The target is an (S)-ureidoglycine aminohydrolase cupin domain-containing protein from Alphaproteobacteria.

Target sequence: MDFFRIIDAESVKPEAGAPAAERIEEGSPRTTTWVASETPDGKTIAGMWEATPGRWRVEYDEWESCTILSGISIVRSSGGAERTVRAGDSFVIEPGFRGTWEVVETTRKVFTVRLP

Starting minibinder: MDEEVRRAMRRLLEALDRAPEPEPDAYGAVSEDEFRRIIAYLVREGYLTPEEAEQHRRYGELVYSGYAEYLRRKKGAVIRRLRRLREVLRRVLQ

A model of the two together, with the target as the first chain:
Amino acid sequence: MDFFRIIDAESVKPEAGAPAAERIEEGSPRTTTWVASETPDGKTIAGMWEATPGRWRVEYDEWESCTILSGISIVRSSGGAERTVRAGDSFVIEPGFRGTWEVVETTRKVFTVRLP
Amino acid sequence: MDEEVRRAMRRLLEALDRAPEPEPDAYGAVSEDEFRRIIAYLVREGYLTPEEAEQHRRYGELVYSGYAEYLRRKKGAVIRRLRRLREVLRRVLQ
């Protein structure tokens, strides 16, 4: 089997979606996810993600590593802190995060998620 | 049953009922904390096994963090579990 997986939009089949309607605070954001790899236990997923402008509530009980490839987004915690993220930024969303993800300019990121 | 949990169950059921084939984004109709309380009640009262509850918790986590699309890769299994949850909620809320 293939032990080396490229994370890119050209070789991985996309899945289109949107945040749950009840969580959308602004806009009509659309999301696309390319899952390049998944461990056999289904708990670790790596891929690429893209979303168009909008803002929606998110809740994380998993760990996620992100690197932004393009666009501009703002991640706001329910506690009031906010961070603008852009191409080249790498960050981790720790389990327990509650807040919003806002896409200002269509944002593409590479991600790895670890489910508990 | 707590009235807050009952109201959250109604919202979740309404989301599961929006189409004949329920969609995974329905989990997003409630907060993660509300969902945990719903699942805890359903397990305690014997409507769901602990194994069923854990699978719903994992599906919900992907939706709450914005990755509902991942669940489409597992469509058959996810749809079956969503239909089961919908039936359970219908019984509880009768």

Every structure and binding outcome here is a computer prediction, and none is a measurement.

## Mutant 1

Problem: With the starting binder as parent, what does R18K+L62V do?

Solution: Predicted affinity is lower. In the parent, Arg18 forms a salt bridge with target Glu22, and Leu62 rests against target Leu115. Shorter side chains may reach these partners poorly, but the mutant has no reliable modelled complex.

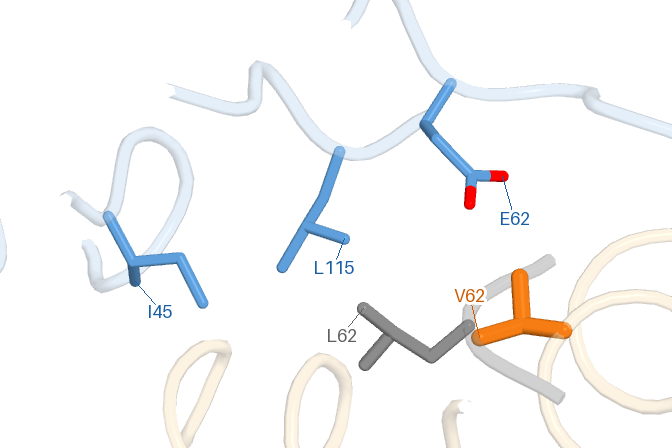
L62V near target Ile45, Glu62 and Leu115, with the old side chain gray, the new orange and target residues blue. These views use one predicted model apiece and draw its polar contacts as dashes; the text counts only contacts that most of the models share.

## Mutant 2

Problem: How does Y64W+Y70T fare?

Solution: Computed binding goes down. Binder Tyr64 lies against target Arg23 and Glu59, while binder Tyr70 touches target Val35 and Ile45 and hydrogen-bonds to Glu38. The mutant's placement is uncertain, and either replacement could be responsible.

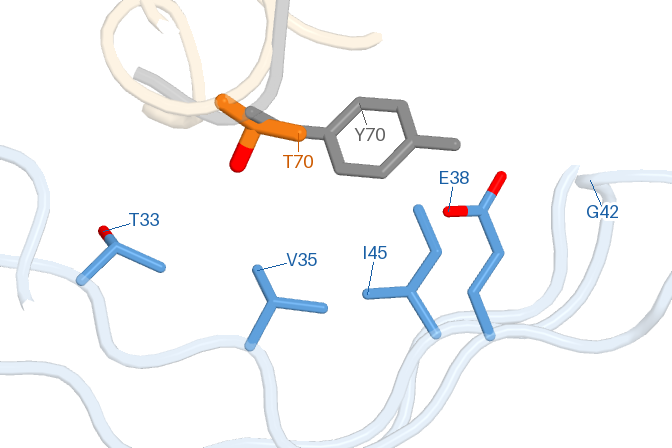
Y70T near target Val35, Glu38 and Ile45.

## Mutant 3

Problem: What about two asparagines, Y64N+K74N?

Solution: The pair is predicted to be tolerated, and the parent stays. Binder Asn64 keeps the backbone hydrogen bond with target Glu59 and adds a bond to Arg23. Salt bridges to target Glu38 and Arg98 disappear, while binder Gly66 gains a backbone bond to target Trp49, so gains may offset losses.

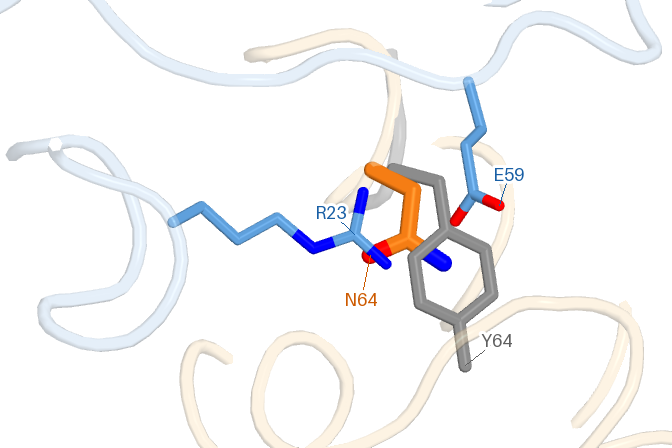
Y64N beside target Arg23 and Glu59.

## Mutant 4

Problem: What follows from Y64A+R72M?

Solution: It is predicted to be damaging, and no dependable complex emerges. Binder Arg72 only grazes the target, so losing the ring against target Arg23 and Glu59 seems the likelier cause, though neither replacement is tested alone.

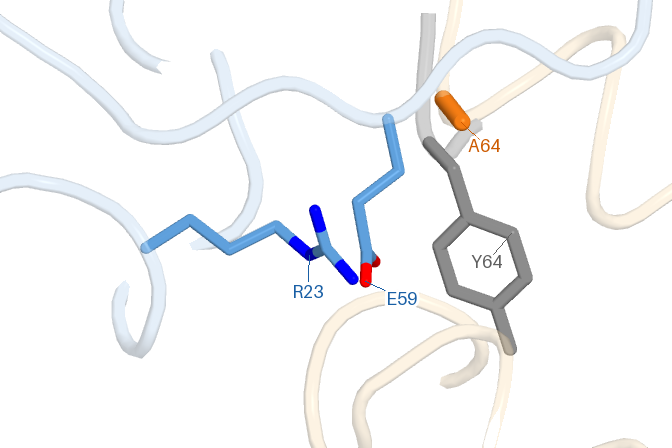
Y64A beside target Arg23 and Glu59.

## Mutant 5

Problem: Does A15L change anything?

Solution: Predicted affinity is about the same, so the parent stays. Binder Ala15 has no lasting contact, whereas Leu15 reaches target Glu22. A nonpolar touch on a charged residue probably offers little.

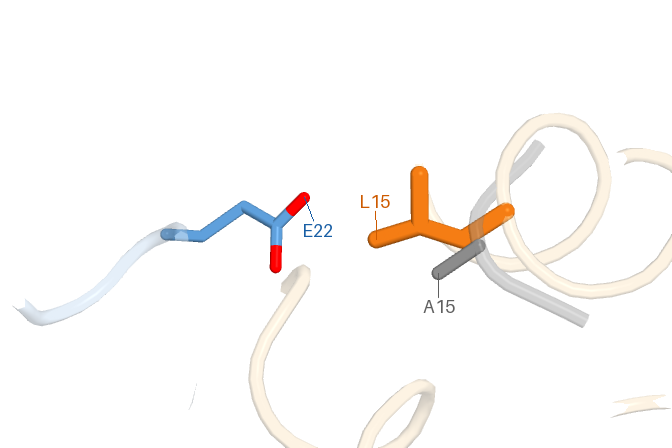
A15L beside target Glu22.

## Mutant 6

Problem: What happens when D25N swaps an acid for an amide?

Solution: Predicted affinity is much higher, and this mutant becomes the parent. Binder Asn25 keeps the contact with target Ala20 and adds a hydrogen bond to the backbone of target Ala18. Unlike aspartate, asparagine can donate a hydrogen bond to a carbonyl, which may contribute.

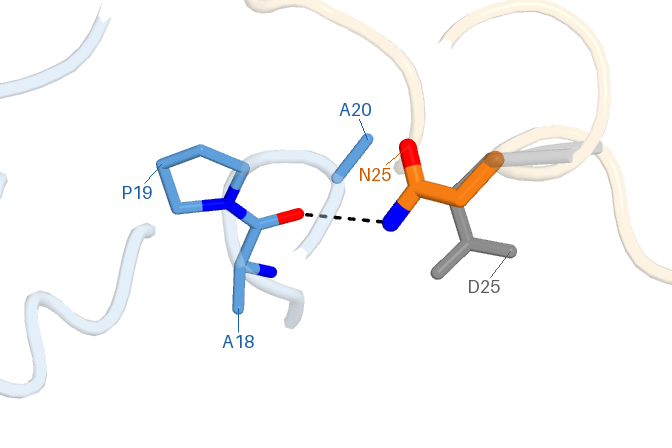
D25N beside target Ala18, Pro19 and Ala20.

## Mutant 7

Problem: How does E61S compare with this parent?

Solution: Computed binding goes up, and E61S is carried forward. Binder Glu61 sits near target Asp61 and Glu62, so removing its charge plausibly relieves repulsion. The serine gives up a hydrogen bond to target Asp61's backbone for one to Glu62, and binder Arg58 now touches target Leu115.

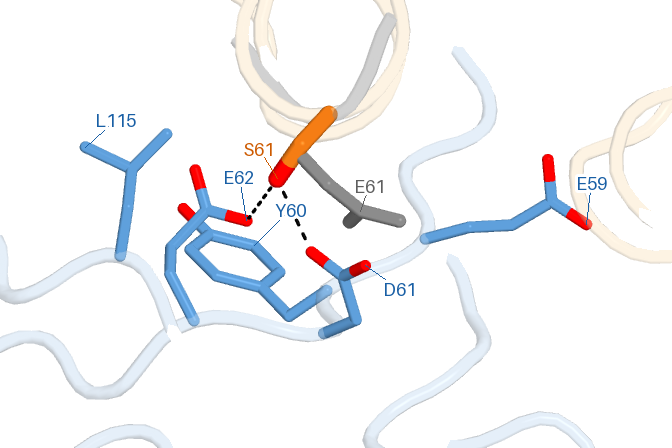
E61S near target Asp61, Glu62 and Leu115.

## Mutant 8

Problem: What do two tryptophans, D33W+E69W, do?

Solution: They are predicted to be very damaging, leaving no trustworthy binding arrangement. Binder Asp33 hardly meets the target, but binder Glu69 hydrogen-bonds to target Thr31 and Thr33. A bulky ring may suit that polar site poorly, although the two effects cannot be separated.

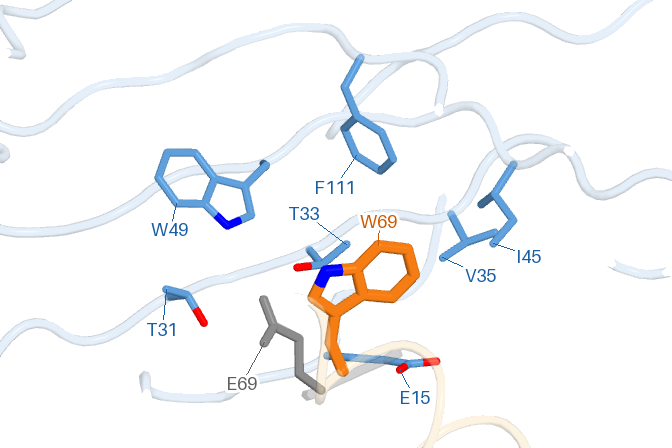
E69W near target Glu15, Thr31 and Thr33.

## Mutant 9

Problem: What about the charge reversal E69K?

Solution: Computed binding goes down sharply, and the mutant cannot be placed reliably. Lysine might seem suited to nearby target Glu15, but it cannot accept hydrogen bonds from target Thr31 and Thr33 as glutamate can. Those bonds appear to matter more.

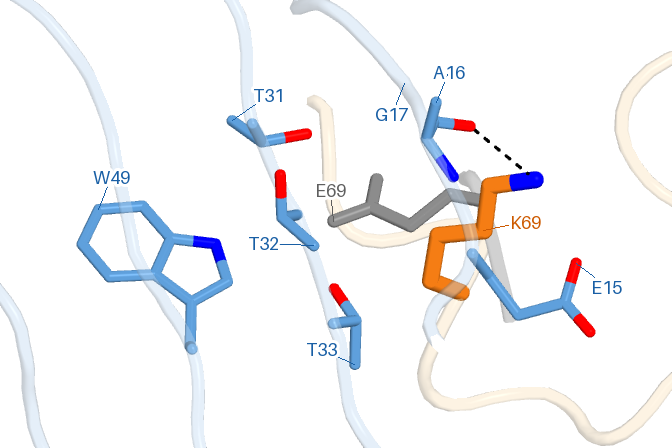
E69K near target Glu15, Thr31 and Thr33.

## Mutant 10

Problem: What is the effect of E54N?

Solution: Computed binding holds level, and the parent stays. Binder Glu54 only brushes target Pro116, and the asparagine finds no regular partner, suggesting a peripheral position. Binder Arg58 loses contact with target Leu115 at no evident cost.

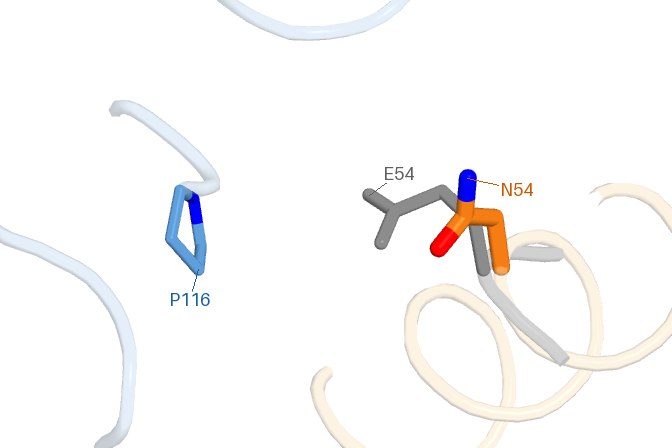
E54N near target Pro116.

## Mutant 11

Problem: How does N25H fare?

Solution: Predicted affinity is much lower. Like asparagine, binder His25 bonds to the backbone of target Ala18 and touches Ala20, so local contacts do not explain the drop. Elsewhere, binder Glu69 shifts from target Thr33 toward Gly17 and Ala18, which may contribute.

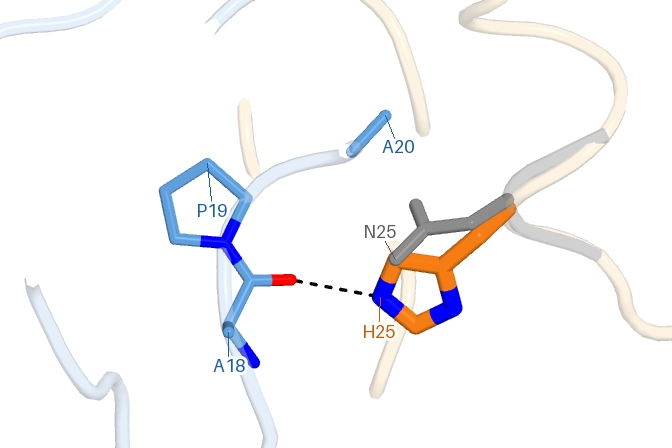
N25H beside target Ala18, Pro19 and Ala20.

## Mutant 12

Problem: What does trimming a side chain with E32A do?

Solution: It is predicted to be advantageous and joins the parent. Binder Glu32 lies close to two target acids, Glu59 and Asp61. Alanine keeps the backbone hydrogen bond and contact with target Glu59 while presumably easing repulsion. Binder Arg72 also gains contact with target Glu15.

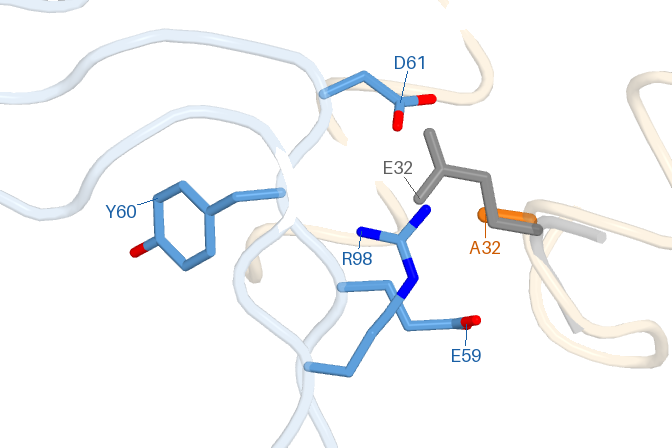
E32A near target Glu59, Asp61 and Arg98.

## Mutant 13

Problem: What results from L62R+Y64H?

Solution: Predicted affinity is higher, and both replacements are carried forward. Binder Arg62 retains leucine's contact with target Leu115, reaches Ile45, forms a salt bridge with target Glu62 and hydrogen-bonds to the target backbone at Gly42 and Lys43. Binder His64 preserves tyrosine's contacts. Arginine looks the likelier contributor, but no mutant isolates it.

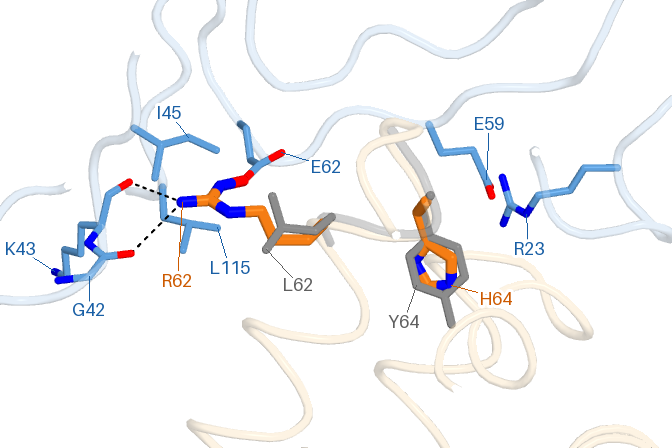
L62R+Y64H among target Arg23, Gly42, Lys43, Glu59 and Glu62.

## Mutant 14

Problem: Does lengthening an acid with D33E matter?

Solution: Predicted affinity is essentially unchanged, and the parent stays. Binder Asp33 now forms a salt bridge with target Arg98, which the glutamate loses, so that bridge seems dispensable. Binder Glu69 also loses its hydrogen bond to target Thr33.

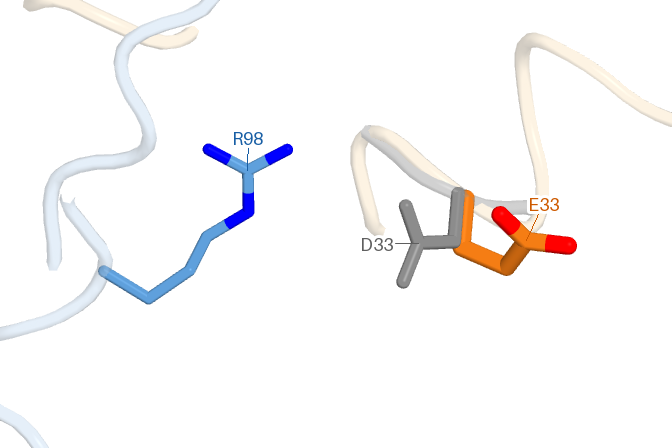
D33E near target Arg98.

## Mutant 15

Problem: What happens with Y67Q?

Solution: It is predicted to be tolerated, but is not kept. Binder Tyr67 nestles against target Trp49 and Phe111 and hydrogen-bonds to target Glu64 and Lys109. Glutamine still touches target Trp49 and bonds to Glu64 and now Tyr60, apparently compensating for the ring.

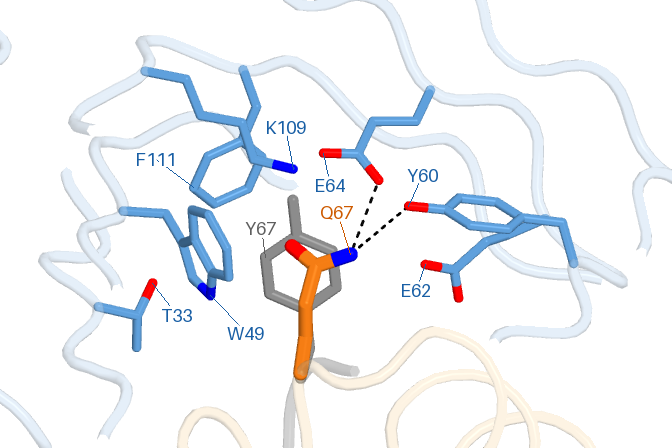
Y67Q among target Trp49, Tyr60, Glu64, Lys109 and Phe111.

## Mutant 16

Problem: How does the binder respond to H64E?

Solution: Computed binding goes down steeply, with no convincing complex. Binder His64 lies against target Arg23 and Glu59, pairing backbones with the latter. Glutamate could attract the arginine, but repulsion from target Glu59 may dominate.

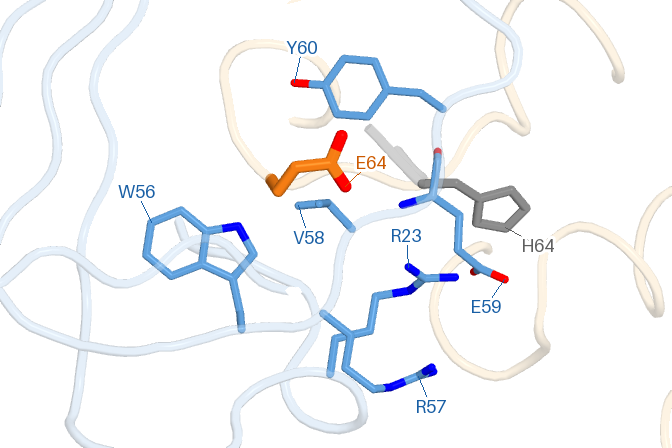
H64E near target Arg23 and Glu59.

## Mutant 17

Problem: What does a larger side chain, A29Y, do?

Solution: Predicted affinity is lower. Binder Tyr29 keeps alanine's contact with target Glu22 and also reaches Ala20, but binder Arg18 loses its salt bridge to that glutamate. The ring may crowd out a more useful interaction.

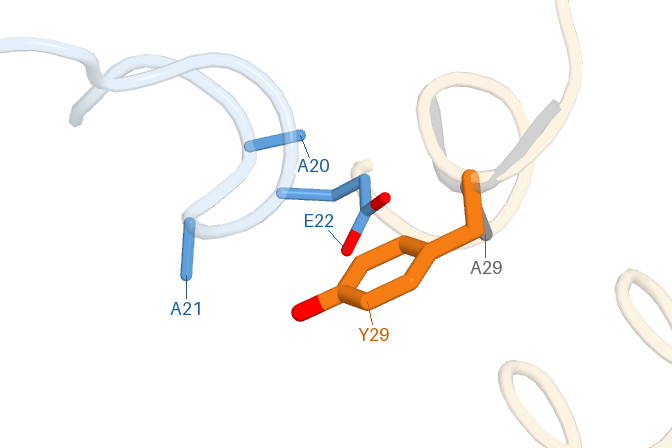
A29Y beside target Ala20, Ala21 and Glu22.

## Mutant 18

Problem: What about adding two hydroxyls with A32T+G66S?

Solution: The pair is predicted to be highly damaging, and its placement is unresolved. Binder Ala32 sits against target Glu59, and binder Gly66 skims target Trp49. Branched threonine may disturb its helix, or the loop may need glycine's flexibility; either could be the cause.

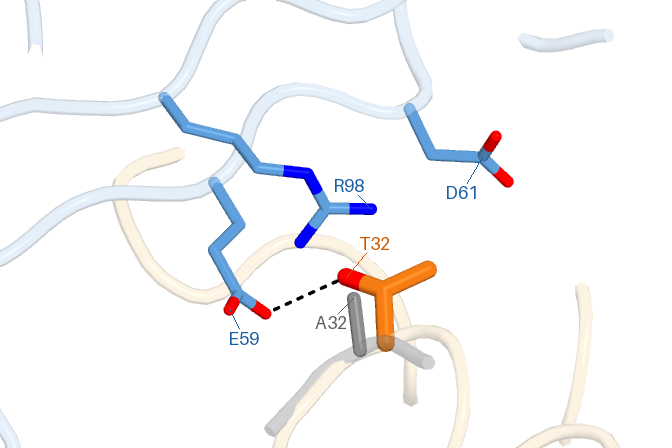
A32T near target Glu59, Asp61 and Arg98.

## What the predictions favor

The best design carries D25N+E32A+E61S+L62R+Y64H, with much higher predicted affinity than the start and a confidently modelled interface.

Its sequence: MDEEVRRAMRRLLEALDRAPEPEPNAYGAVSADEFRRIIAYLVREGYLTPEEAEQHRRYGSRVHSGYAEYLRRKKGAVIRRLRRLREVLRRVLQ

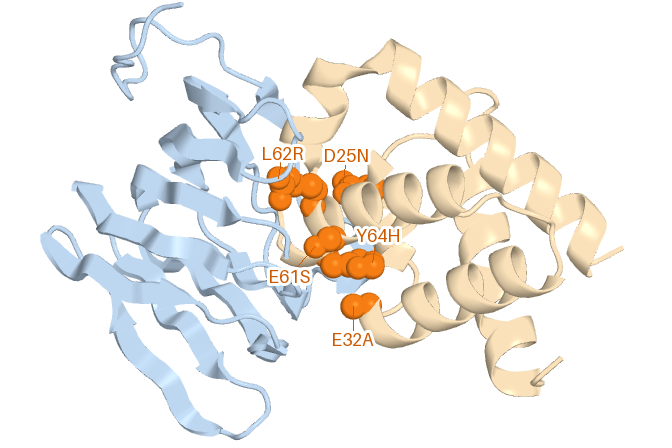
The whole final complex, with the target pale blue, the binder pale orange and side chains that differ from the start as orange spheres.

The predictions favor a binder that respects the target's acidic stretch of Glu59, Asp61 and Glu62. Small, neutral side chains suit binder positions 32 and 61, and arginine at 62 does well together with histidine at 64. Binder residues 64 and 65 pair their backbones with target Glu59.

Elsewhere, they favor binder Asn25 against the backbone of target Ala18, and binder Glu69 beside target Thr31 and Thr33. Binder Arg18 and Tyr70 seem worth keeping, though each is replaced only in a pair. Binder positions 15, 33, 54 and 67 tolerate the single replacements tried.

On the binder, the predictions argue against acids at 25, 32, 61 and 64, histidine at 25, tyrosine at 29 and lysine at 69.